# Reshaping a minibinder for the BURP domain of rice BURP domain-containing protein 14

The binder covered a long, largely hydrophobic surface on the BURP domain of BURP domain-containing protein 14 from Oryza sativa subsp. japonica. That surface ran from a group of helices, across exposed loops, to the edge of a strand. The structures and effects on binding described here were a prediction model's best guesses, and none was measured.

Target sequence: FFRERDLVAGNRMPMPDIADRTPPRAFLPRDIAAKIPFDAAAVSALFGAAPGTAMRQVVSSTVAECARPPSRGETKRCATSAEDVVDFAVEMLGDNVVARATESTAGGGGDVRLGRVAGVPAGGNVTRSVSCHQSLFPYLVYYCHSVPTVRVYEADILAVDSNQKINHGVAICHLDTSDWSPNHGAFIALGGKPGEMEVCHWIFQGDMTWTVA

Starting binder, 89 residues: GLNPKKARKQIDKFRKVVLKLAKKILDILLKGGGKLTAEEAKKELKKQIKKNNKELRKTLKELEKEMKEDGFSDEEIKAFSDLFKVKDN

A model of the two together, with the target as the first chain:
Amino acid sequence: FFRERDLVAGNRMPMPDIADRTPPRAFLPRDIAAKIPFDAAAVSALFGAAPGTAMRQVVSSTVAECARPPSRGETKRCATSAEDVVDFAVEMLGDNVVARATESTAGGGGDVRLGRVAGVPAGGNVTRSVSCHQSLFPYLVYYCHSVPTVRVYEADILAVDSNQKINHGVAICHLDTSDWSPNHGAFIALGGKPGEMEVCHWIFQGDMTWTVA
Amino acid sequence: GLNPKKARKQIDKFRKVVLKLAKKILDILLKGGGKLTAEEAKKELKKQIKKNNKELRKTLKELEKEMKEDGFSDEEIKAFSDLFKVKDN
């Protein structure tokens, strides 16, 4: 986690390992995904996640997360196919949208330097966006949501010593944290309280953020 | 219906083929680099899905044959096929 003021060209900052560490998974065809009840018992039985195993706990946790009522101002959907990801983005933002994703690179953890940094849109306005995060599940499921009052940034990530581009970063800054838990890890890391500060984070490789083009 | 424990081998074989074919589906969403619109993404997805579905239908027919040889009933094979079949378009 970091503050929005850190998103400036030339700034040196620590960056967490954003590599996709999840097991390889694939989208099911939409026709197949639609026929599988989205509940822990059905998915566990079909994919062999035995009771008491870590996989069964993961399946149960993901189903519960998908069923949780949206937060204030949030619209959300667990997308179980590639088509459903695109459909949700279009439903929320209209037909004129693009996907923004972190490029894959080697390395993780340690200092980097920011190259070019660009807000989406420029000029400090809030971004209409849908962010999709991979969920742990026997097949690829994305937790997609749109929340109010965010700004999206893209940045070139450079090696400190060489200024060689090593990553393309996508950052999301949450401007209104008033409804967040006081125990949220961002406040532990940054030393603030809900509603007192914005909180920014990089998206992981494999996640995506949809914005108006 | 389908008993997943009884059909474990066939389900796992089908999943392996899906995993192999669907890598390109995710790449369409992620490797557009901010340059692929929703219409372009839908078009590329439709093209790749049509290609993948052809291979999945071939795999399904092979698994149906295997299930018959392994002693599954016609009702069990139909339940498996109804779950894993994909549309032509």

The binder's first helix stretched from the target's Leu46 past Phe27 to Met208. The following loop ran beside the target's strand at Val97 to Ala99, and the second helix lay against its Ala82, Glu83 and Val86. The third helix and tail met the target around Ile32 and Lys35. Each step applied its replacements to the best design so far.

## Hydrophobic contacts of the helices and tail

The first step combined Ile11Val, Leu30Tyr and Leu45Asn, and the result was expected to be a far weaker binder. Ile11 had only grazed the target's Leu46, while Leu30 had rested on its Gly206 and Met208, and Leu45 on its Ala82. The variant could not be placed reliably. Crowding by tyrosine or a polar asparagine in a hydrophobic contact were both possible causes, and the starting design was kept.

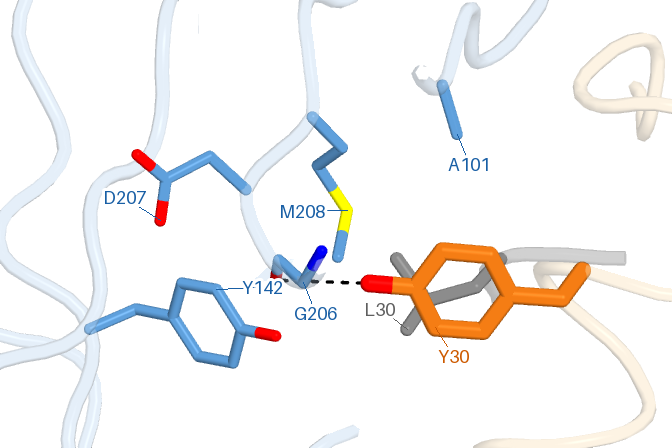
Leu30Tyr, with the old side chain gray, the new one orange, and target residues including Gly206 and Met208 blue. In every panel, a dashed line is a polar contact in that particular model; the text follows the consensus of the predictions, so the two can differ.

With Leu83Tyr and Val86Lys, the modelled interface deteriorated severely. Leu83 had touched the target's Lys35 and Leu46, and Val86 had covered its Pro29 and Ile32. Again no trustworthy bound arrangement emerged, and the pair was dropped. A hydroxyl and a charge may have suited this greasy patch poorly.

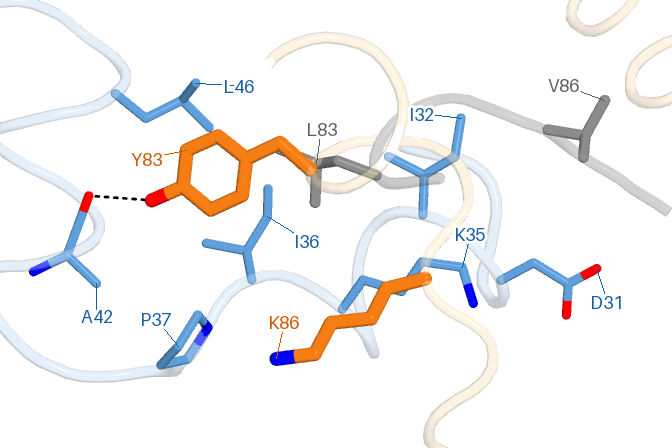
Leu83Tyr and Val86Lys near the target's Asp31, Ile32, Lys35 and Leu46.

Next came Arg15Leu, Gly34Ser and Leu83Phe, and the modelled interface improved. Leu15 gave up arginine's hydrogen bond to the backbone of the target's Pro138 but stayed against its Phe47, a natural partner for leucine. Ser34 lost glycine's backbone hydrogen bond with the target's Ala99. Phe83 kept leucine's contacts and also reached the target's Ile36. Better hydrophobic packing may have outweighed the lost bonds, though no single replacement could be credited. All three were carried forward.

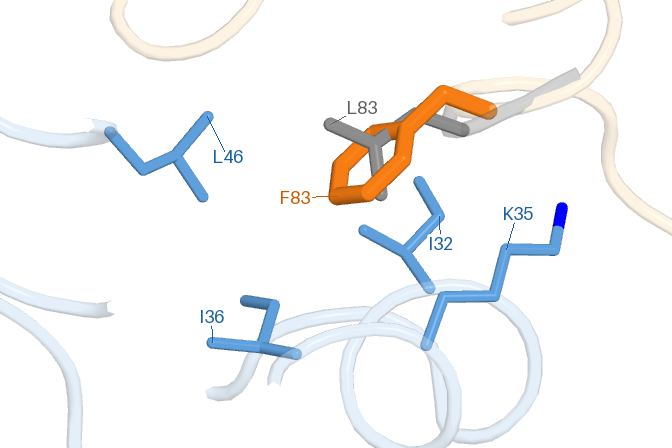
Leu83Phe among the target's Ile32, Lys35, Ile36 and Leu46.

## The strand edge and the first helix

Leu36Met with Leu56Phe left the modelled interface about the same. Position 36 bonded to the target's Ala99 through its backbone, which methionine did equally well. Phe56 settled on the target's Pro29, which leucine had only brushed. Elsewhere, the binder's Lys35 gained a salt bridge to the target's Glu154, while Phe83 lost the target's Ile36. Neither replacement was kept.

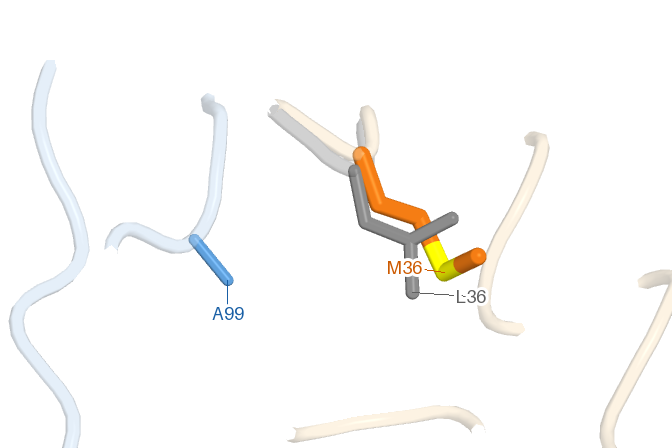
Leu36Met beside the target's Ala99.

The design carrying Arg8Gln and Lys35Ser was expected to be a weaker binder and was set aside. Arg8 had hydrogen-bonded to the target's backbone at Ala45 and Leu46, whereas the shorter glutamine reached only Leu46. Ser35 still touched the target's Val98 and removed a positive charge near its Arg100. That looked harmless, making the loss of arginine the likelier cause.

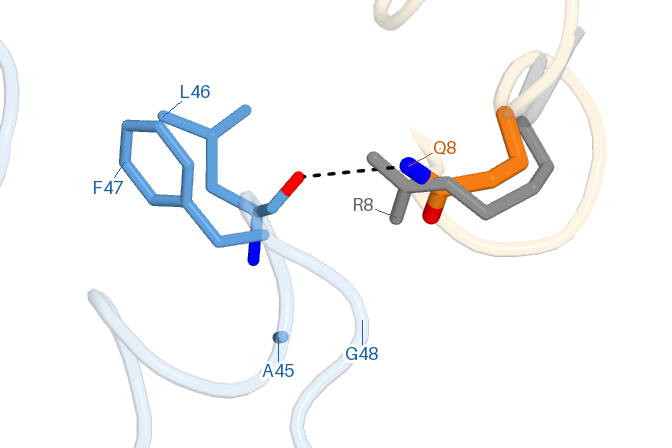
Arg8Gln next to the target's Ala45, Leu46, Phe47 and Gly48.

After Leu26Gln, Gly33Pro and Leu45Ile, predicted binding was essentially unchanged. Leu26 had lain against the target's Leu140 and Tyr142. Glutamine touched the target's Phe27 and Leu140 and hydrogen-bonded to its Gln134 and Tyr142, perhaps just repaying the cost of burying an amide. Pro33 stayed peripheral, and Ile45 added the target's Glu83 to its Ala82 contact. None was adopted.

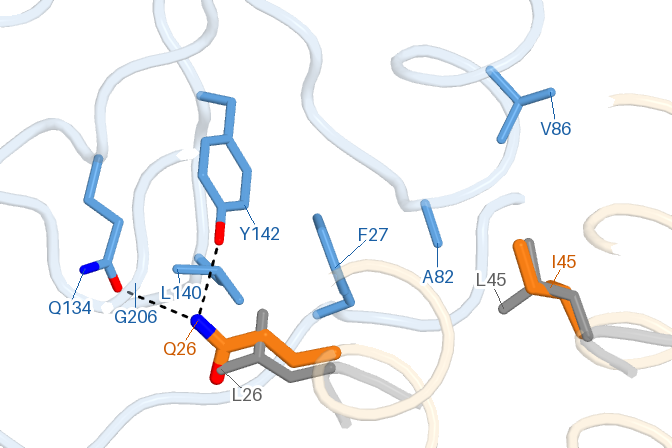
Leu26Gln and Leu45Ile with the target's Phe27, Ala82, Gln134, Leu140 and Tyr142.

Lys35Val and Thr37Ala made no real difference to the modelled interface and were not retained. Val35 lay against the target's Val98 and Arg100 without lysine's charge repulsion, while position 37 still only skimmed the strand. The binder's Lys35 thus seemed dispensable, which supported blaming the earlier decline on Arg8Gln.

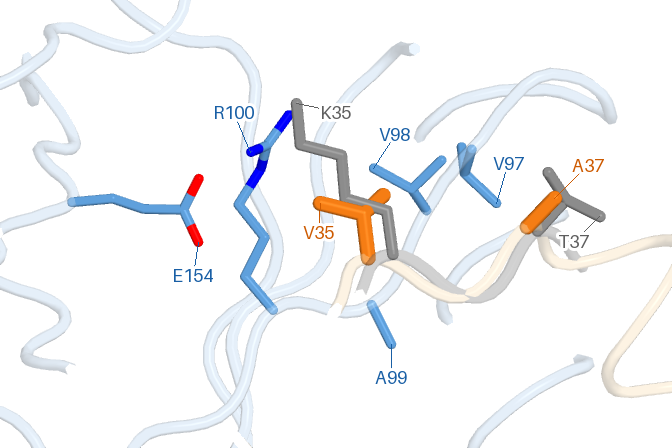
Lys35Val and Thr37Ala along the target's Val97 to Arg100, with its Glu154.

The step with Leu36Arg and Ala41Ser was expected to bind about as well as the best design so far, which stayed in place. Arg36 lost the backbone hydrogen bond with the target's Ala99, and Ser41 lost alanine's faint contact with its Val86 and Trp210. New packing by the first helix, including Leu29 against the target's Trp210, may have compensated.

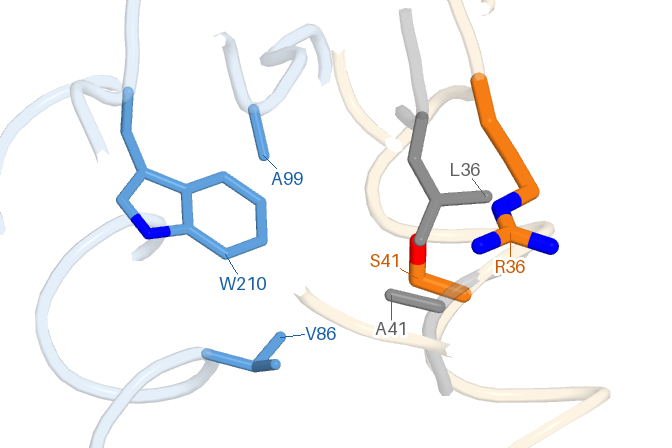
Leu36Arg and Ala41Ser with the target's Val86, Ala99 and Trp210.

When Leu2Ala, Phe14Ile and Leu30Thr were made together, the modelled interface deteriorated. Leu2 had had little contact to lose, but Ile14 no longer reached the target's Ile32 as phenylalanine had. Thr30 kept the target's Gly206 and lost its Met208. The smaller side chains probably left hydrophobic surface uncovered, and the set was discarded.

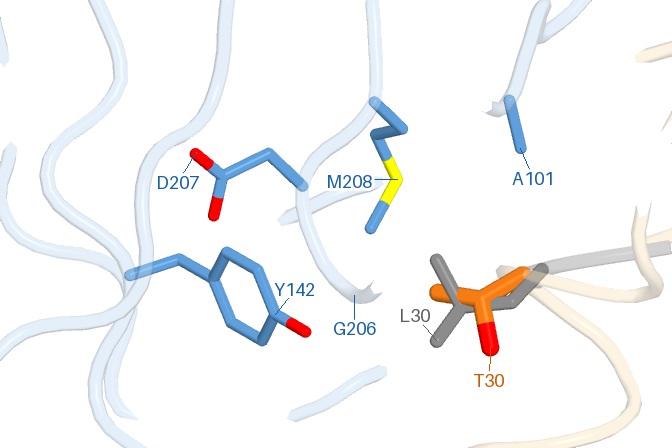
Leu30Thr near the target's Ala101, Tyr142, Gly206 and Met208.

## The target's helices and neighbouring loops

Lys42Arg and Phe83Leu gave what was expected to be a stronger binder. Arg42 kept lysine's contact with the target's Val86 and added a salt bridge to its Asp87. Position 83, back to leucine, let go of the target's Ile36 but held its Lys35 and Leu46. The salt bridge was the more obvious explanation, although it was not tested alone. Both replacements were carried forward.

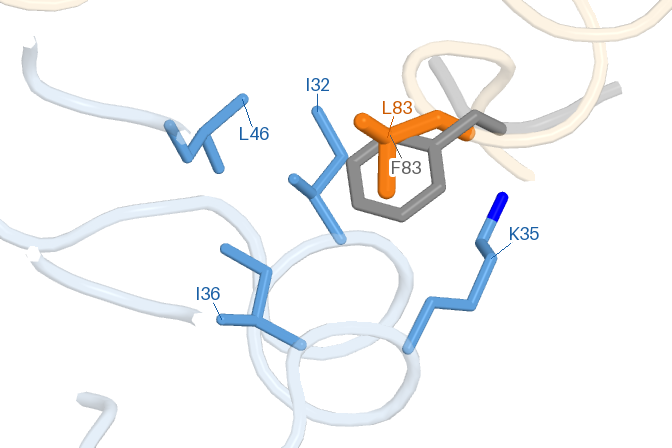
Phe83Leu among the target's Ile32, Lys35, Ile36 and Leu46.

With Val18Ala and Ser34Gly, the modelled interface held level. Ala18 lost valine's contact with the target's Leu28, which the binder's Leu19 took over. Gly34 restored the backbone hydrogen bond with the target's Ala99. Gains and losses may have cancelled, so Val18 and Ser34 stayed.

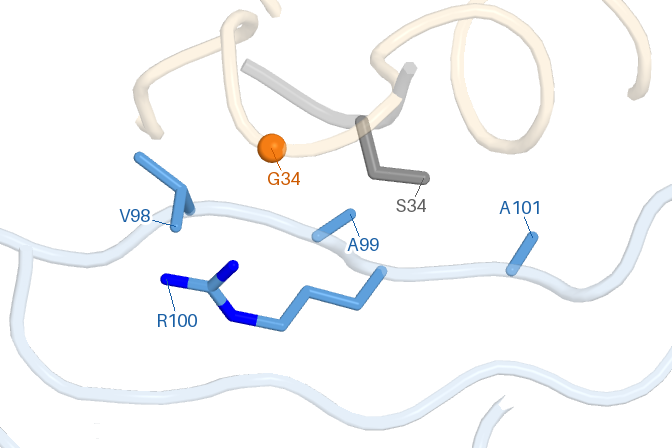
Ser34Gly beside the target's Val98 to Ala101.

Ile25Leu and Lys87Asp left expected binding much as it was and were not kept. Leu25 sat more fully on the target's Phe27. Asp87 brought a like charge close to the target's Asp31, yet preserved the backbone hydrogen bond to it, which needs no particular side chain.

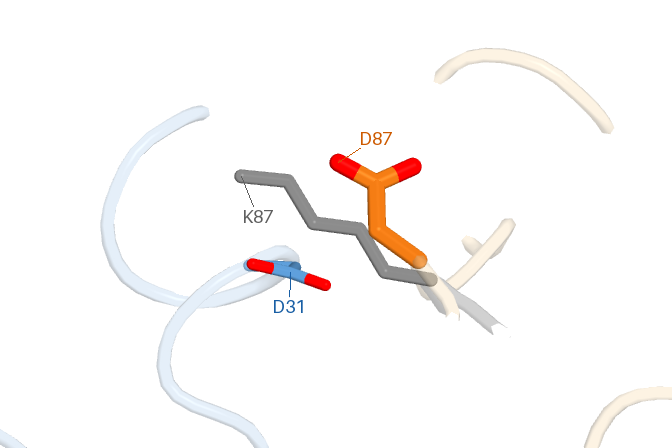
Lys87Asp next to the target's Asp31.

Leu19Trp with Leu30Tyr produced a comparable modelled interface, and both leucines remained. Trp19 traded the target's Pro24 and Arg25 for its Leu28 and Tyr139, keeping Ala26. Tyr30 left the target's Met208, touched its Ala101, Gln205 and Gly206, and hydrogen-bonded to its backbone at Thr102 and Gly206. The binder's Arg8 and Ala38 meanwhile lost hydrogen bonding. Tyrosine could evidently fit here, so it was probably not the sole cause of the first step's collapse.

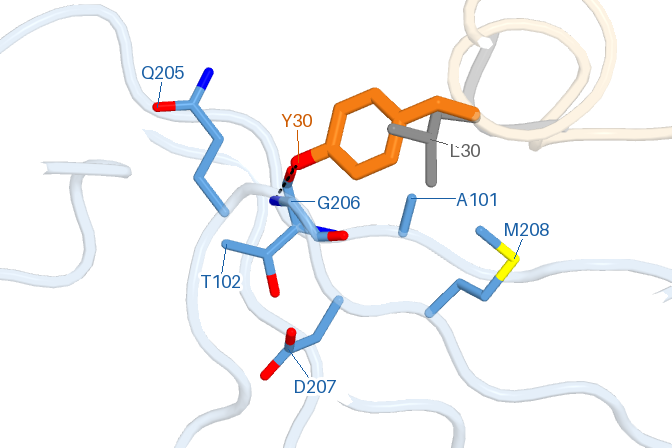
Leu30Tyr with the target's Ala101, Thr102, Gln205, Gly206 and Met208.

Following Arg8Ile and Lys85Asp, the design was expected to be a weaker binder and was dropped. Isoleucine's side chain cannot donate hydrogen bonds, and arginine's grip on the target's Ala45 and Leu46 vanished. Asp85 retained its backbone bond to the target's Lys35, although the binder's Leu83 lost its own. Both variants lacking Arg8 had now declined, suggesting that it mattered, though neither isolated it.

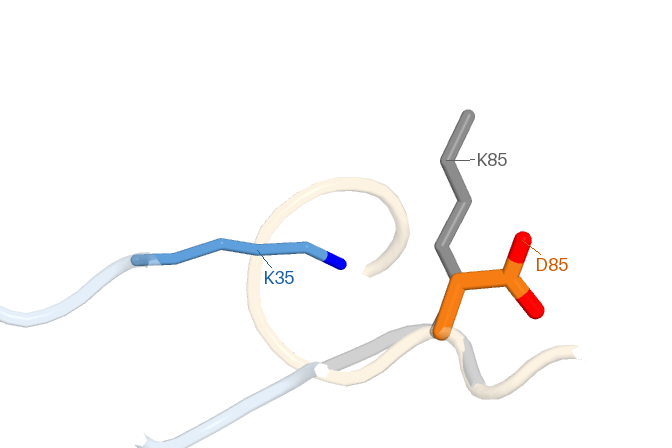
Lys85Asp beside the target's Lys35.

With Ala22Asn and Ala41Ile, the modelled interface improved slightly, and both were kept. Ala22 had touched the target's Ala26, whereas asparagine hydrogen-bonded to the backbone of its Phe27. Ala41 had hardly reached the target's Val86, while the larger isoleucine met its Trp210. Either the polar bond or the added hydrophobic cover could have supplied the small gain.

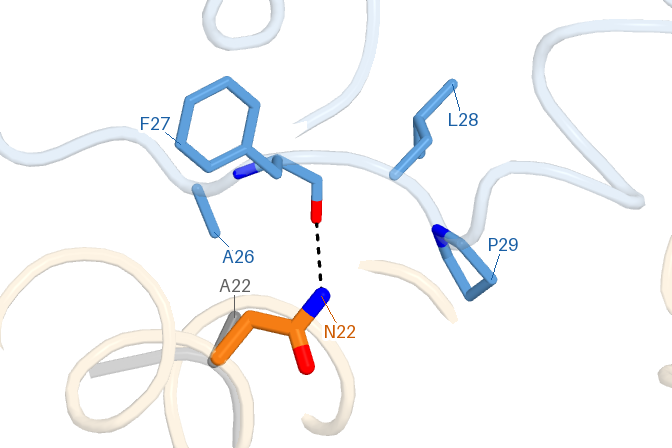
Ala22Asn beside the target's Ala26, Phe27, Leu28 and Pro29.

## The interface as a whole

The best design overall carried Arg15Leu, Ala22Asn, Gly34Ser, Ala41Ile and Lys42Arg. It was expected to be a far stronger binder than the start, and its interface was predicted with confidence.

Final binder: GLNPKKARKQIDKFLKVVLKLNKKILDILLKGGSKLTAEEIRKELKKQIKKNNKELRKTLKELEKEMKEDGFSDEEIKAFSDLFKVKDN

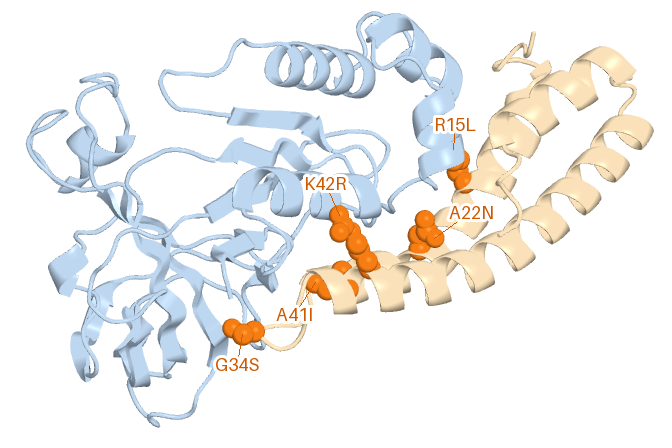
The final complex, with the target pale blue, the binder pale orange, and side chains that differ from the start as orange spheres.

The predictions favored a hydrophobic stripe along the binder's first helix: Phe14 on the target's Ile32, Leu15 on its Phe47, Leu29 among its Phe27, Val85, Met208 and Trp210, and Leu30 on its Gly206 and Met208. The binder's Ile41, Leu45, Leu83 and Val86 extended that nonpolar cover. Polar side chains were favored where they had a definite partner, namely Arg8 and Asn22 on the target's backbone and Arg42 opposite its Asp87. The binder's loop at positions 33 to 37 tolerated varied side chains.

Because replacements came in groups, the cautions were inferences. The predictions argued against removing the binder's Arg8, shrinking its side chains at 14 and 30, and putting polar or charged groups at its positions 45, 83 and 86.